Edits to a minibinder against the recombinase XerD

The binder covered a largely hydrophobic surface of XerD, a site-specific recombinase from Bacillaceae. The patch centred on the first helix of the target chain and included two basic side chains and the neighbouring loops.

Target sequence: MAMRNHLLFKLLATTGMRRSEIVELTWKQIDLSNNTIRIYGKGKKERLLPLHPMVVPLIKSYMGSLEEYQLHPSQPVFLNKNGKKLNPRGLHKIFIFI

Starting binder, 87 residues: MDLFDLFIKIYRRMFNFYDEVKNDKKFSGFDEFIKAMEAADGKHIELLAKIEKEGEISDEDVRKLLRIYREYERIYERFVRKYREQQ

This is the structural model for those sequences.
């Protein structure tokens, strides 16, 4: 979870993704051959964003902490403790601040 | 501003600085900057792992997170200054 949370911070900081977009992110949207990330916006619009060079190694390190079945293209990138998609409410619980 | 937003803000500043200086041959501090960031990252990851084991965040954990945030600030300020001195 710590690596997940650290990557989440850095990905948000470098891409400008909405929190809802990052929690919906699946592995098929990440292209490590071209170092890009595809984001599905509202109304069938897509955008292709570069992955920051400092973020790419963090993604690979996080992938190393997962089982092979969790890396299937259809699987969510960010998982909760139960191995399911992290949702915005779960994200809020992780980072509750005064 | 909460701690989440503070970390997003400082990471964004550091990545913007990275992008500004990565190809500037006048800046001799690039590798040092990267290594300092990586060291701070290790501390942040370690603390997040400890908080996860605890299952909740304490006042002491908040203070430790703030110290790590300030460490990132010091790294950013140090290397921005070094870069300016080399211009």
């Amino acid at each position: 979870m710590a690596m997940r949370n650290h990557l989440l911070f850095k990905l948000l900081a470098t891409t400008g993704m909405r929190r809802s977009e990052i929690v919906e992110l699946t592995w098929k949207q990440i292209d490590l051959s071209n170092n890009t990330i595809r984001i599905y916006g509202k109304g069938k619009k897509e955008r292709l964003l570069p992955l920051h060079p400092m973020v790419v190694p963090l993604i690979k390190s996080y992938m190393g902490s997962l089982e092979e079945y969790q890396l299937h293209p259809s699987q969510p990138v960010f998982l909760n403790k139960n191995g399911k998609k992290l949702n915005p409410r779960g994200l809020h619980k992780i980072f509750i601040f005064i | 501003m909460d701690l989440f937003d503070l970390f997003i803000k400082i990471y964004r500043r550091m990545f913007n600085f990275y992008d500004e200086v990565k190809n500037d041959k006048k800046f001799s501090g690039f590798d040092e900057f990267i290594k300092a960031m990586e060291a701070a990252d290790g501390k942040h990851i370690e603390l997040l792992a400890k908080i996860e084991k605890e299952g909740e965040i304490s006042d002491e954990d908040v203070r430790k997170l703030l110290r790590i945030y300030r460490e990132y600030e010091r790294i950013y300020e140090r290397f921005v200054r070094k870069y300016r001195e080399q211009q």

All structures and binding outcomes here were predicted by a model, and none was measured in an experiment.

Target residues are labelled as such, and all others belong to the binder. At the start, binder helix 1 laid F4, F7, I8 and Y11 around target F9, with F15 and Y18 against target H52 and M54. Helix 2 ran alongside it. D5 and D41 formed salt bridges with target R19 and K10, respectively. This binder was the first lead.

Design 1. E52D left predicted affinity about the same. On helix 2, glutamate had touched target M1 and hydrogen-bonded to its backbone. The shorter aspartate kept the packing but exchanged that bond for a backbone hydrogen bond with target K81, apparently an even trade. The edit was not kept.

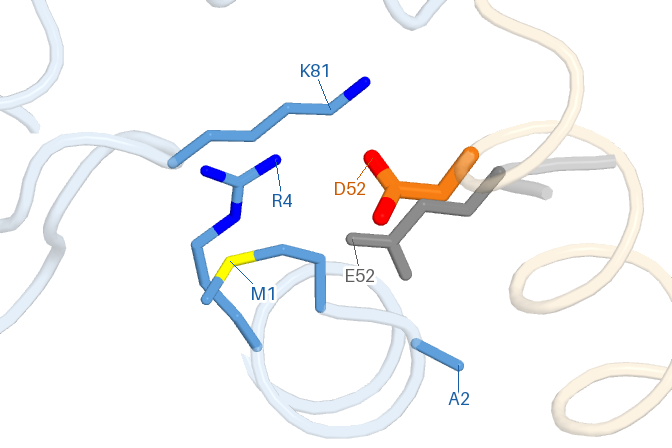
E52D near target M1, A2, R4 and K81, with the old side chain gray, the new one orange and target residues blue. Throughout, dashed lines are the polar contacts of just the one model drawn; the discussion ignores those that don't recur across predictions.

Design 2. L3K was predicted to be damaging. L3, early in helix 1, had only grazed target F97, and the lysine variant could not be placed reliably. So faint a contact did little to explain the loss.

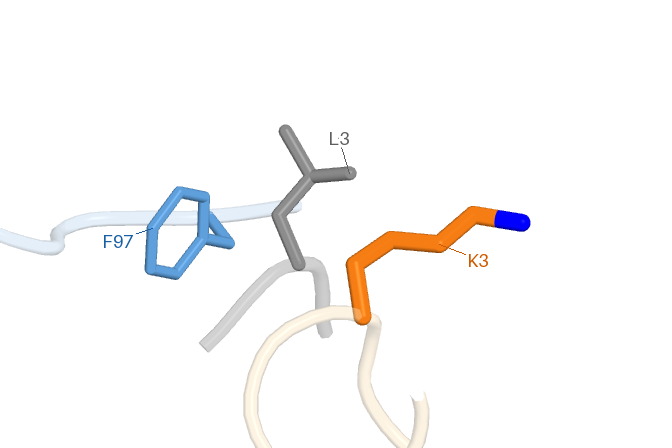
L3K beside target F97, overlaid on the earlier pose.

Design 3. With F7I, predicted affinity rose sharply. Both side chains packed against target F9 from helix 1, so the gain involved no new partner. The smaller, branched isoleucine may have fitted that ring with less crowding. This design became the current lead.

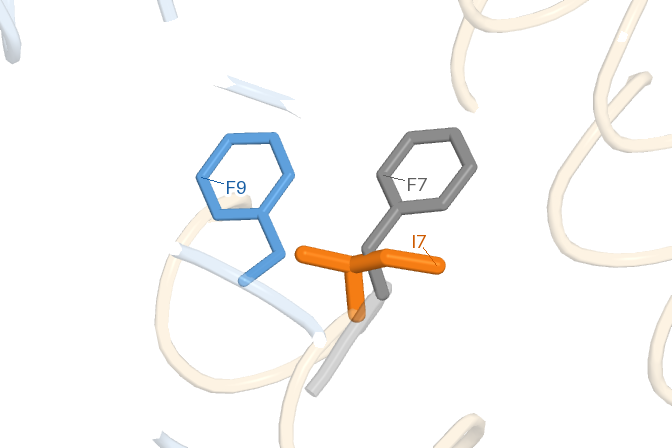
F7I against target F9.

Design 4. D41A made predicted affinity fall steeply. From helix 2, aspartate had rested on target H6 and paired with target K10. Alanine cannot form that salt bridge, and the binding geometry became uncertain, suggesting that the acid helped position the binder.

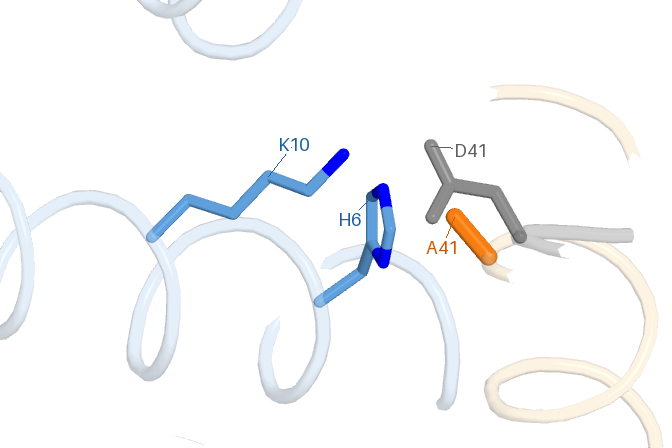
D41A with target H6 and K10, overlaid on the earlier pose.

Design 5. E52D, now on the lead carrying I7, was predicted to be tolerated, with no clear gain. Either acid packed against target M1. Elsewhere, F4 reached target L91, while R12 lost its hydrogen bond to the backbone of target A13. The current lead kept E52.

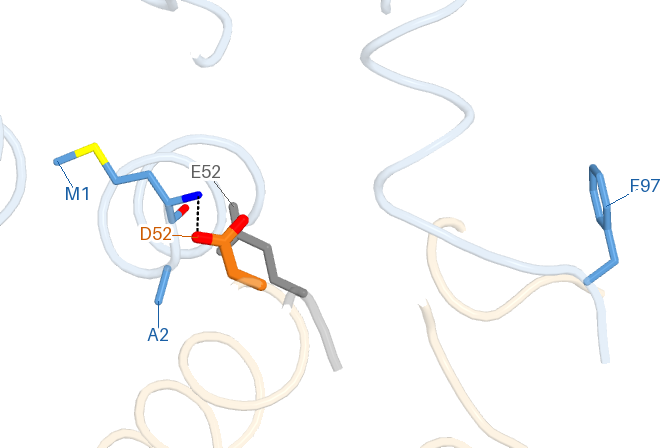
E52D near target M1, A2 and F97.

Design 6. D41W/E52Q/L65K was predicted to be severely damaging. A bulky ring replaced the acid paired with target K10, an amide replaced the acid on target M1, and a charge entered helix 3 where leucine had brushed target I98. No dependable pose emerged. Given design 4, losing D41 could have been enough.

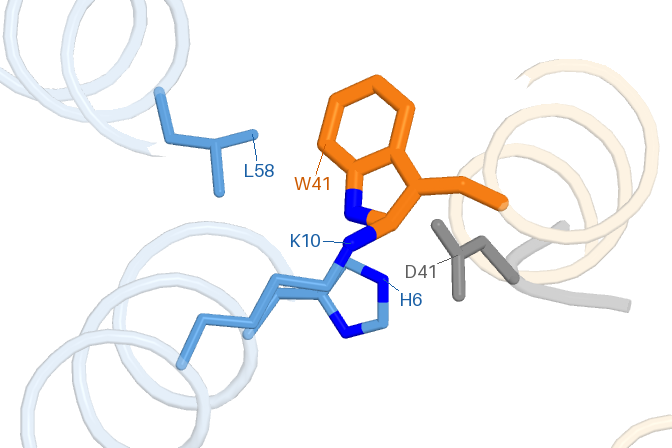
D41W with target H6, K10 and L58.

Design 7. Predicted affinity fell heavily with F4I/D41R/L65A. F4 had nestled among target L8, F9, L12, R19 and F95, whereas L65 had been peripheral. Arginine at 41 put a like charge where aspartate had met target K10. Repulsion was plausible, but the variant's placement was too uncertain to show it.

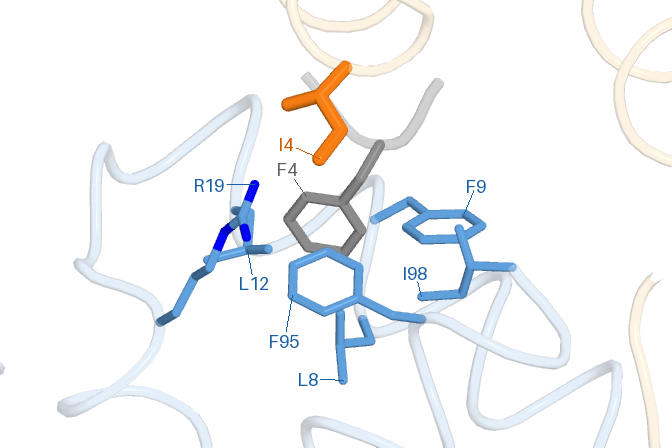
F4I among target L8, F9, L12, R19 and F95, overlaid on the earlier pose.

Design 8. F4L/E56I/L65F brought a large fall in predicted affinity. Leucine at 4 retained target F9 and F95 but lost target L8, L12 and R19. Neither I56, in a loop, nor F65 made a lasting target contact. Thinner packing at 4 may have contributed, though it was not tested alone.

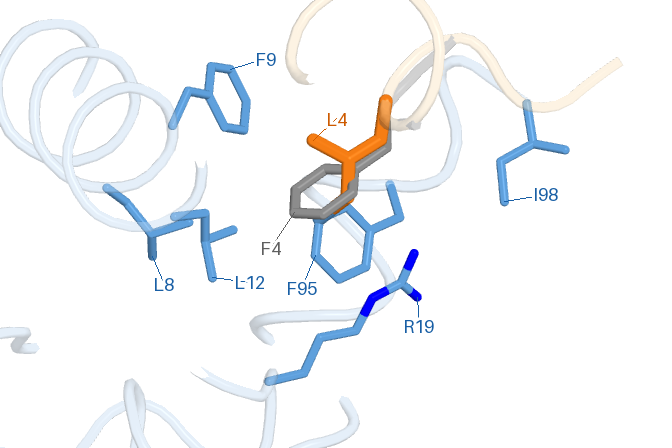
F4L among target L8, F9, L12, R19 and F95.

Design 9. For F4E/Y11V/I51W, predicted affinity fell. E4 gave up the ring's packing, touched target I98 and paired with target R19, while D5 lost its own bridge to that arginine. V11 touched target K10 and A13 but no longer target F9. W51 skimmed target I94, where isoleucine had packed against target F97. The D41 salt bridge also disappeared, so the new ion pair came with several losses.

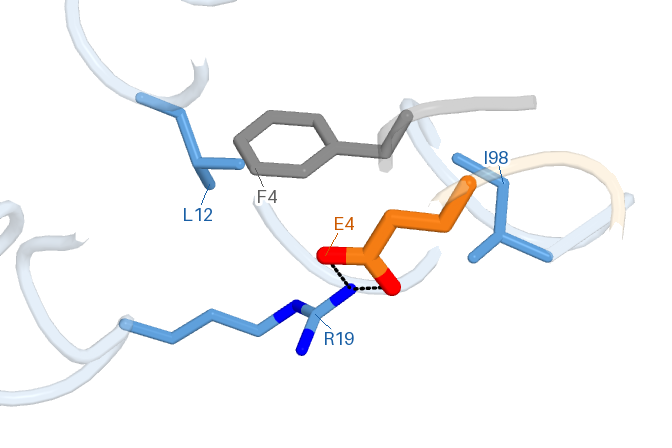
F4E with target L12, R19 and I98, the old binder overlaid on the new pose.

Design 10. E38K/E56K/I57L was predicted to be advantageous. Neither lysine held a steady target contact. In the loop, I57 had only grazed target I96 and I98, whereas leucine settled against target F95, as did L48 and L65. This hydrophobic cluster may have outweighed the loss of R12's hydrogen bond to target A13, although the charge reversals could also have mattered. All three edits entered the current lead.

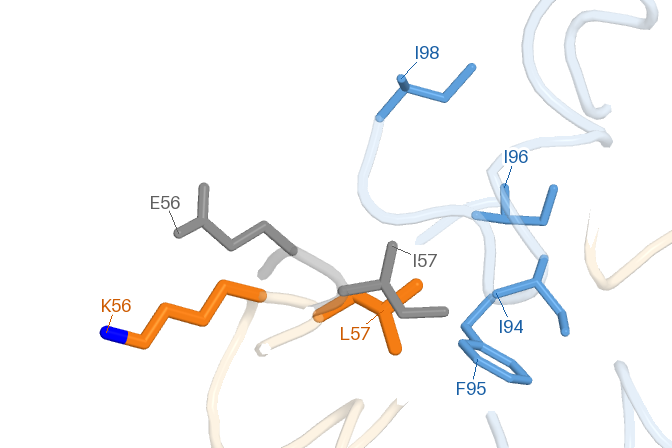
I57L and E56K with target I94, F95, I96 and I98.

Design 11. L3I/F4A/M37F scarcely moved predicted affinity. Alanine at 4 touched target F9 and F95 but lost target L8, L12 and R19. Meanwhile I3 reached target I98, and F37 on helix 2 met target K10 and M54, where the lead's methionine had no stable contact. L48 and L65 left target F95 as D2 and I8 joined it. Gains may have balanced losses, and the current lead stood.

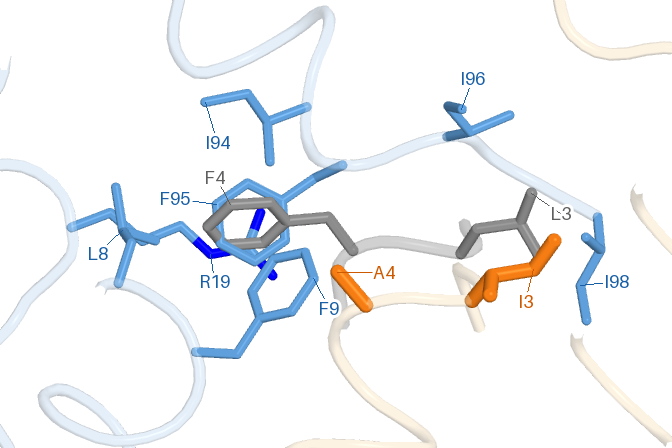
F4A and L3I with target L8, F9, R19, F95 and I98.

Design 12. F4L/F15E/L48F sent predicted affinity far down. F15 had lain against target K10, T14, H52 and M54, and L48 against target A2 and F95. Burying a carboxylate in place of the F15 ring was probably costly, but without a reliable pose or single edits, the cause remained open.

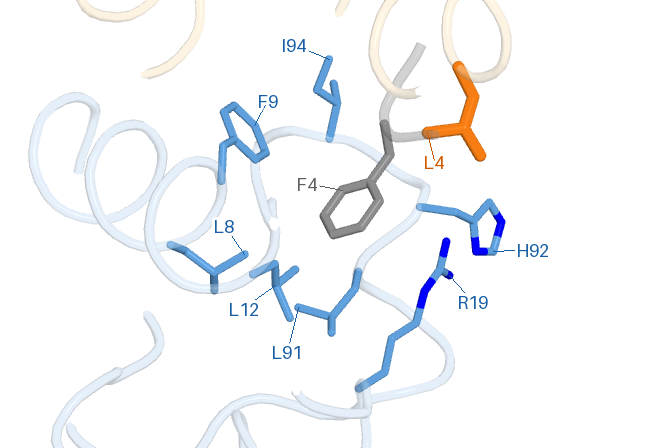
F4L among target L8, F9, L12 and R19, overlaid on the earlier pose.

Design 13. D2F/E52R/L65I was predicted to be strongly damaging. None of the new side chains engaged the target steadily. D2 had merely brushed target H92, but E52 had packed and hydrogen-bonded at target M1, and L65 had rested on target F95. L48 also left target F95, suggesting that the cluster there had loosened.

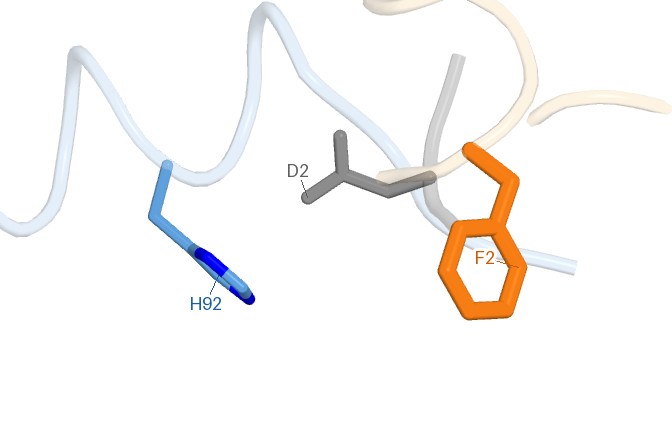
D2F near target H92.

Design 14. After I8L/L57F/L65Y, predicted affinity fell sharply. L8 kept target F9 and L12 and added target A13. F57 shifted to target F97 and I98, and Y65 only skimmed target F9. Positions 48, 57 and 65 all lost target F95, perhaps because the larger rings could not fit around it.

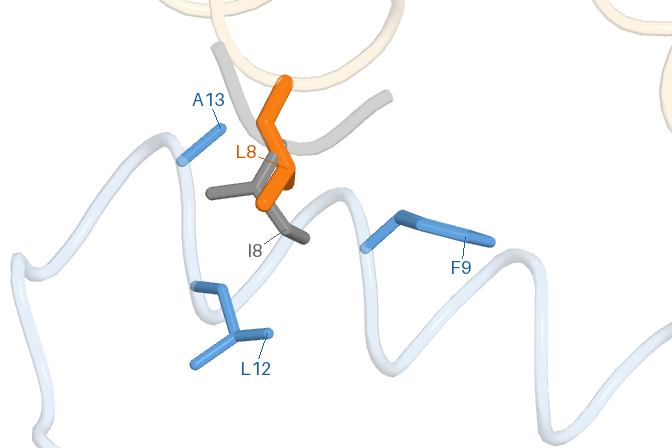
I8L against target F9, L12 and A13.

Design 15. H44F was predicted to be highly damaging. On helix 2, phenylalanine kept histidine's contact with target F9 and added target H6. Y18 and L48 also found new partners, but F4 lost target L8, and L48 and L65 lost target F95. The larger, nonpolar ring may have gained local packing by displacing the rest of the interface.

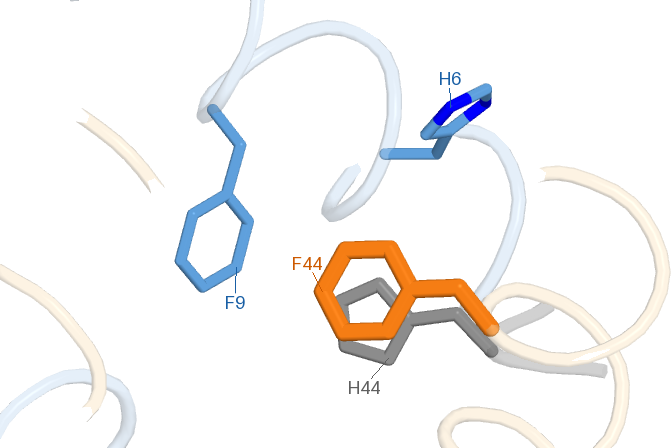
H44F against target H6 and F9.

Design 16. Predicted affinity fell steeply for L3M/H44V/L48R. Valine at 44 lost target F9 and hardly reached target H6. M3 touched target I96, and R48 lay along target A2, F9 and I96, but neither R48 nor L65 held target F95. The added contacts apparently did not replace those lost.

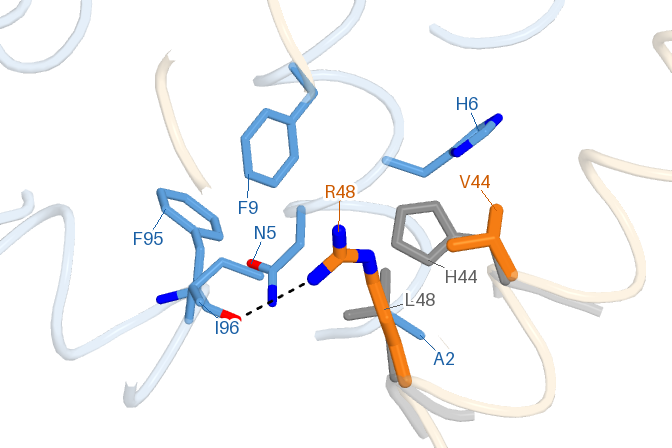
L48R and H44V with target A2, H6, F9, F95 and I96.

Design 17. I7V/M37F/I45L raised predicted affinity. Valine still packed against target F9. F37 met target K10 and M54, as in design 11, and L45 on helix 2 kept target H6 while adding target M3. L57 also gained target I96. Broader packing along helix 2 was a plausible cause, though no edit was isolated. All three were carried forward.

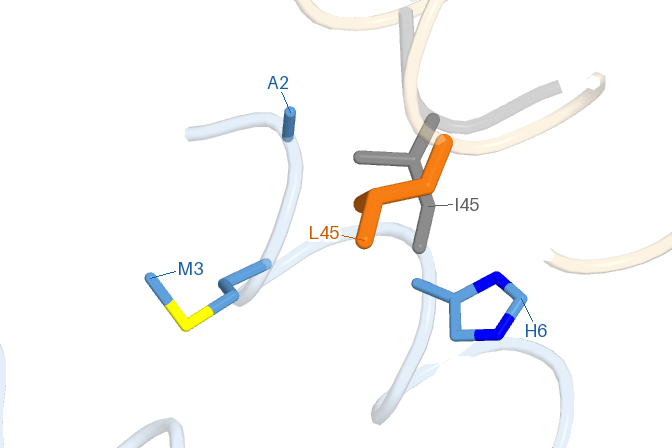
I45L with target A2, M3 and H6.

Design 18. F15H/D41Y/K56F was predicted to be very damaging. It put a smaller, more polar ring at 15 and removed the acid at 41, altering two partners of target K10 together. K56 had made no lasting target contact. The variant had no trustworthy pose, like every other design lacking D41.

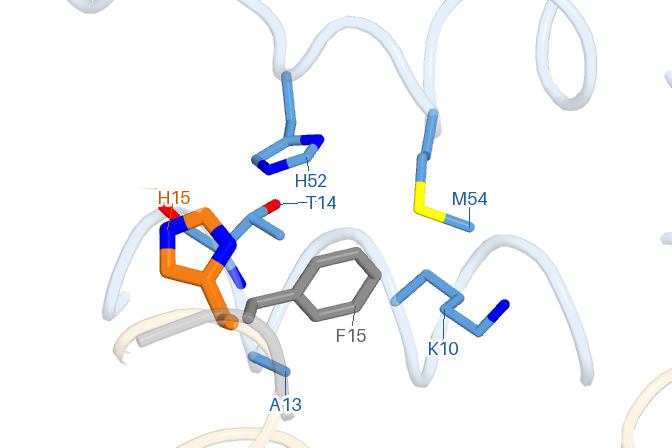
F15H with target K10, T14, H52 and M54, overlaid on the earlier pose.

Design 17 was the best overall, with a confidently modelled interface and predicted affinity far above the start. It carried F7V/M37F/E38K/I45L/E56K/I57L.

Final sequence: MDLFDLVIKIYRRMFNFYDEVKNDKKFSGFDEFIKAFKAADGKHLELLAKIEKEGKLSDEDVRKLLRIYREYERIYERFVRKYREQQ

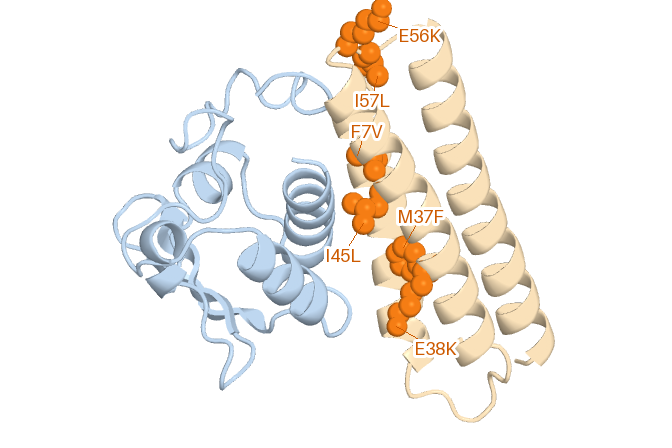
The final complex, with the target pale blue, the binder pale orange and side chains that differ from the start as orange spheres.

On this target, the predictions favored closely fitted hydrophobic packing flanked by acids. Target F9 was enclosed by F4, I8, Y11, H44 and a compact branched residue at 7, where isoleucine clearly outdid phenylalanine. F4 reached widely, although alanine was tolerated there alongside other edits. Aromatic F15, Y18 and F37 covered the region of target K10, H52 and M54. Leucines at 45 and 48 met the start of the target chain, and those at 48, 57 and 65 met target F95 or I96, preferences inferred only from combined edits.

Among the acids, D41 opposite target K10 had the firmest support. D5 and D19 met target R19 and H52 but were never varied, and position 52 accepted either acid. The predictions argued against replacing D41, or placing phenylalanine at 44 or lysine at 3. Less directly, they disfavored polar residues at 15 and departures from leucine at 48, 57 and 65.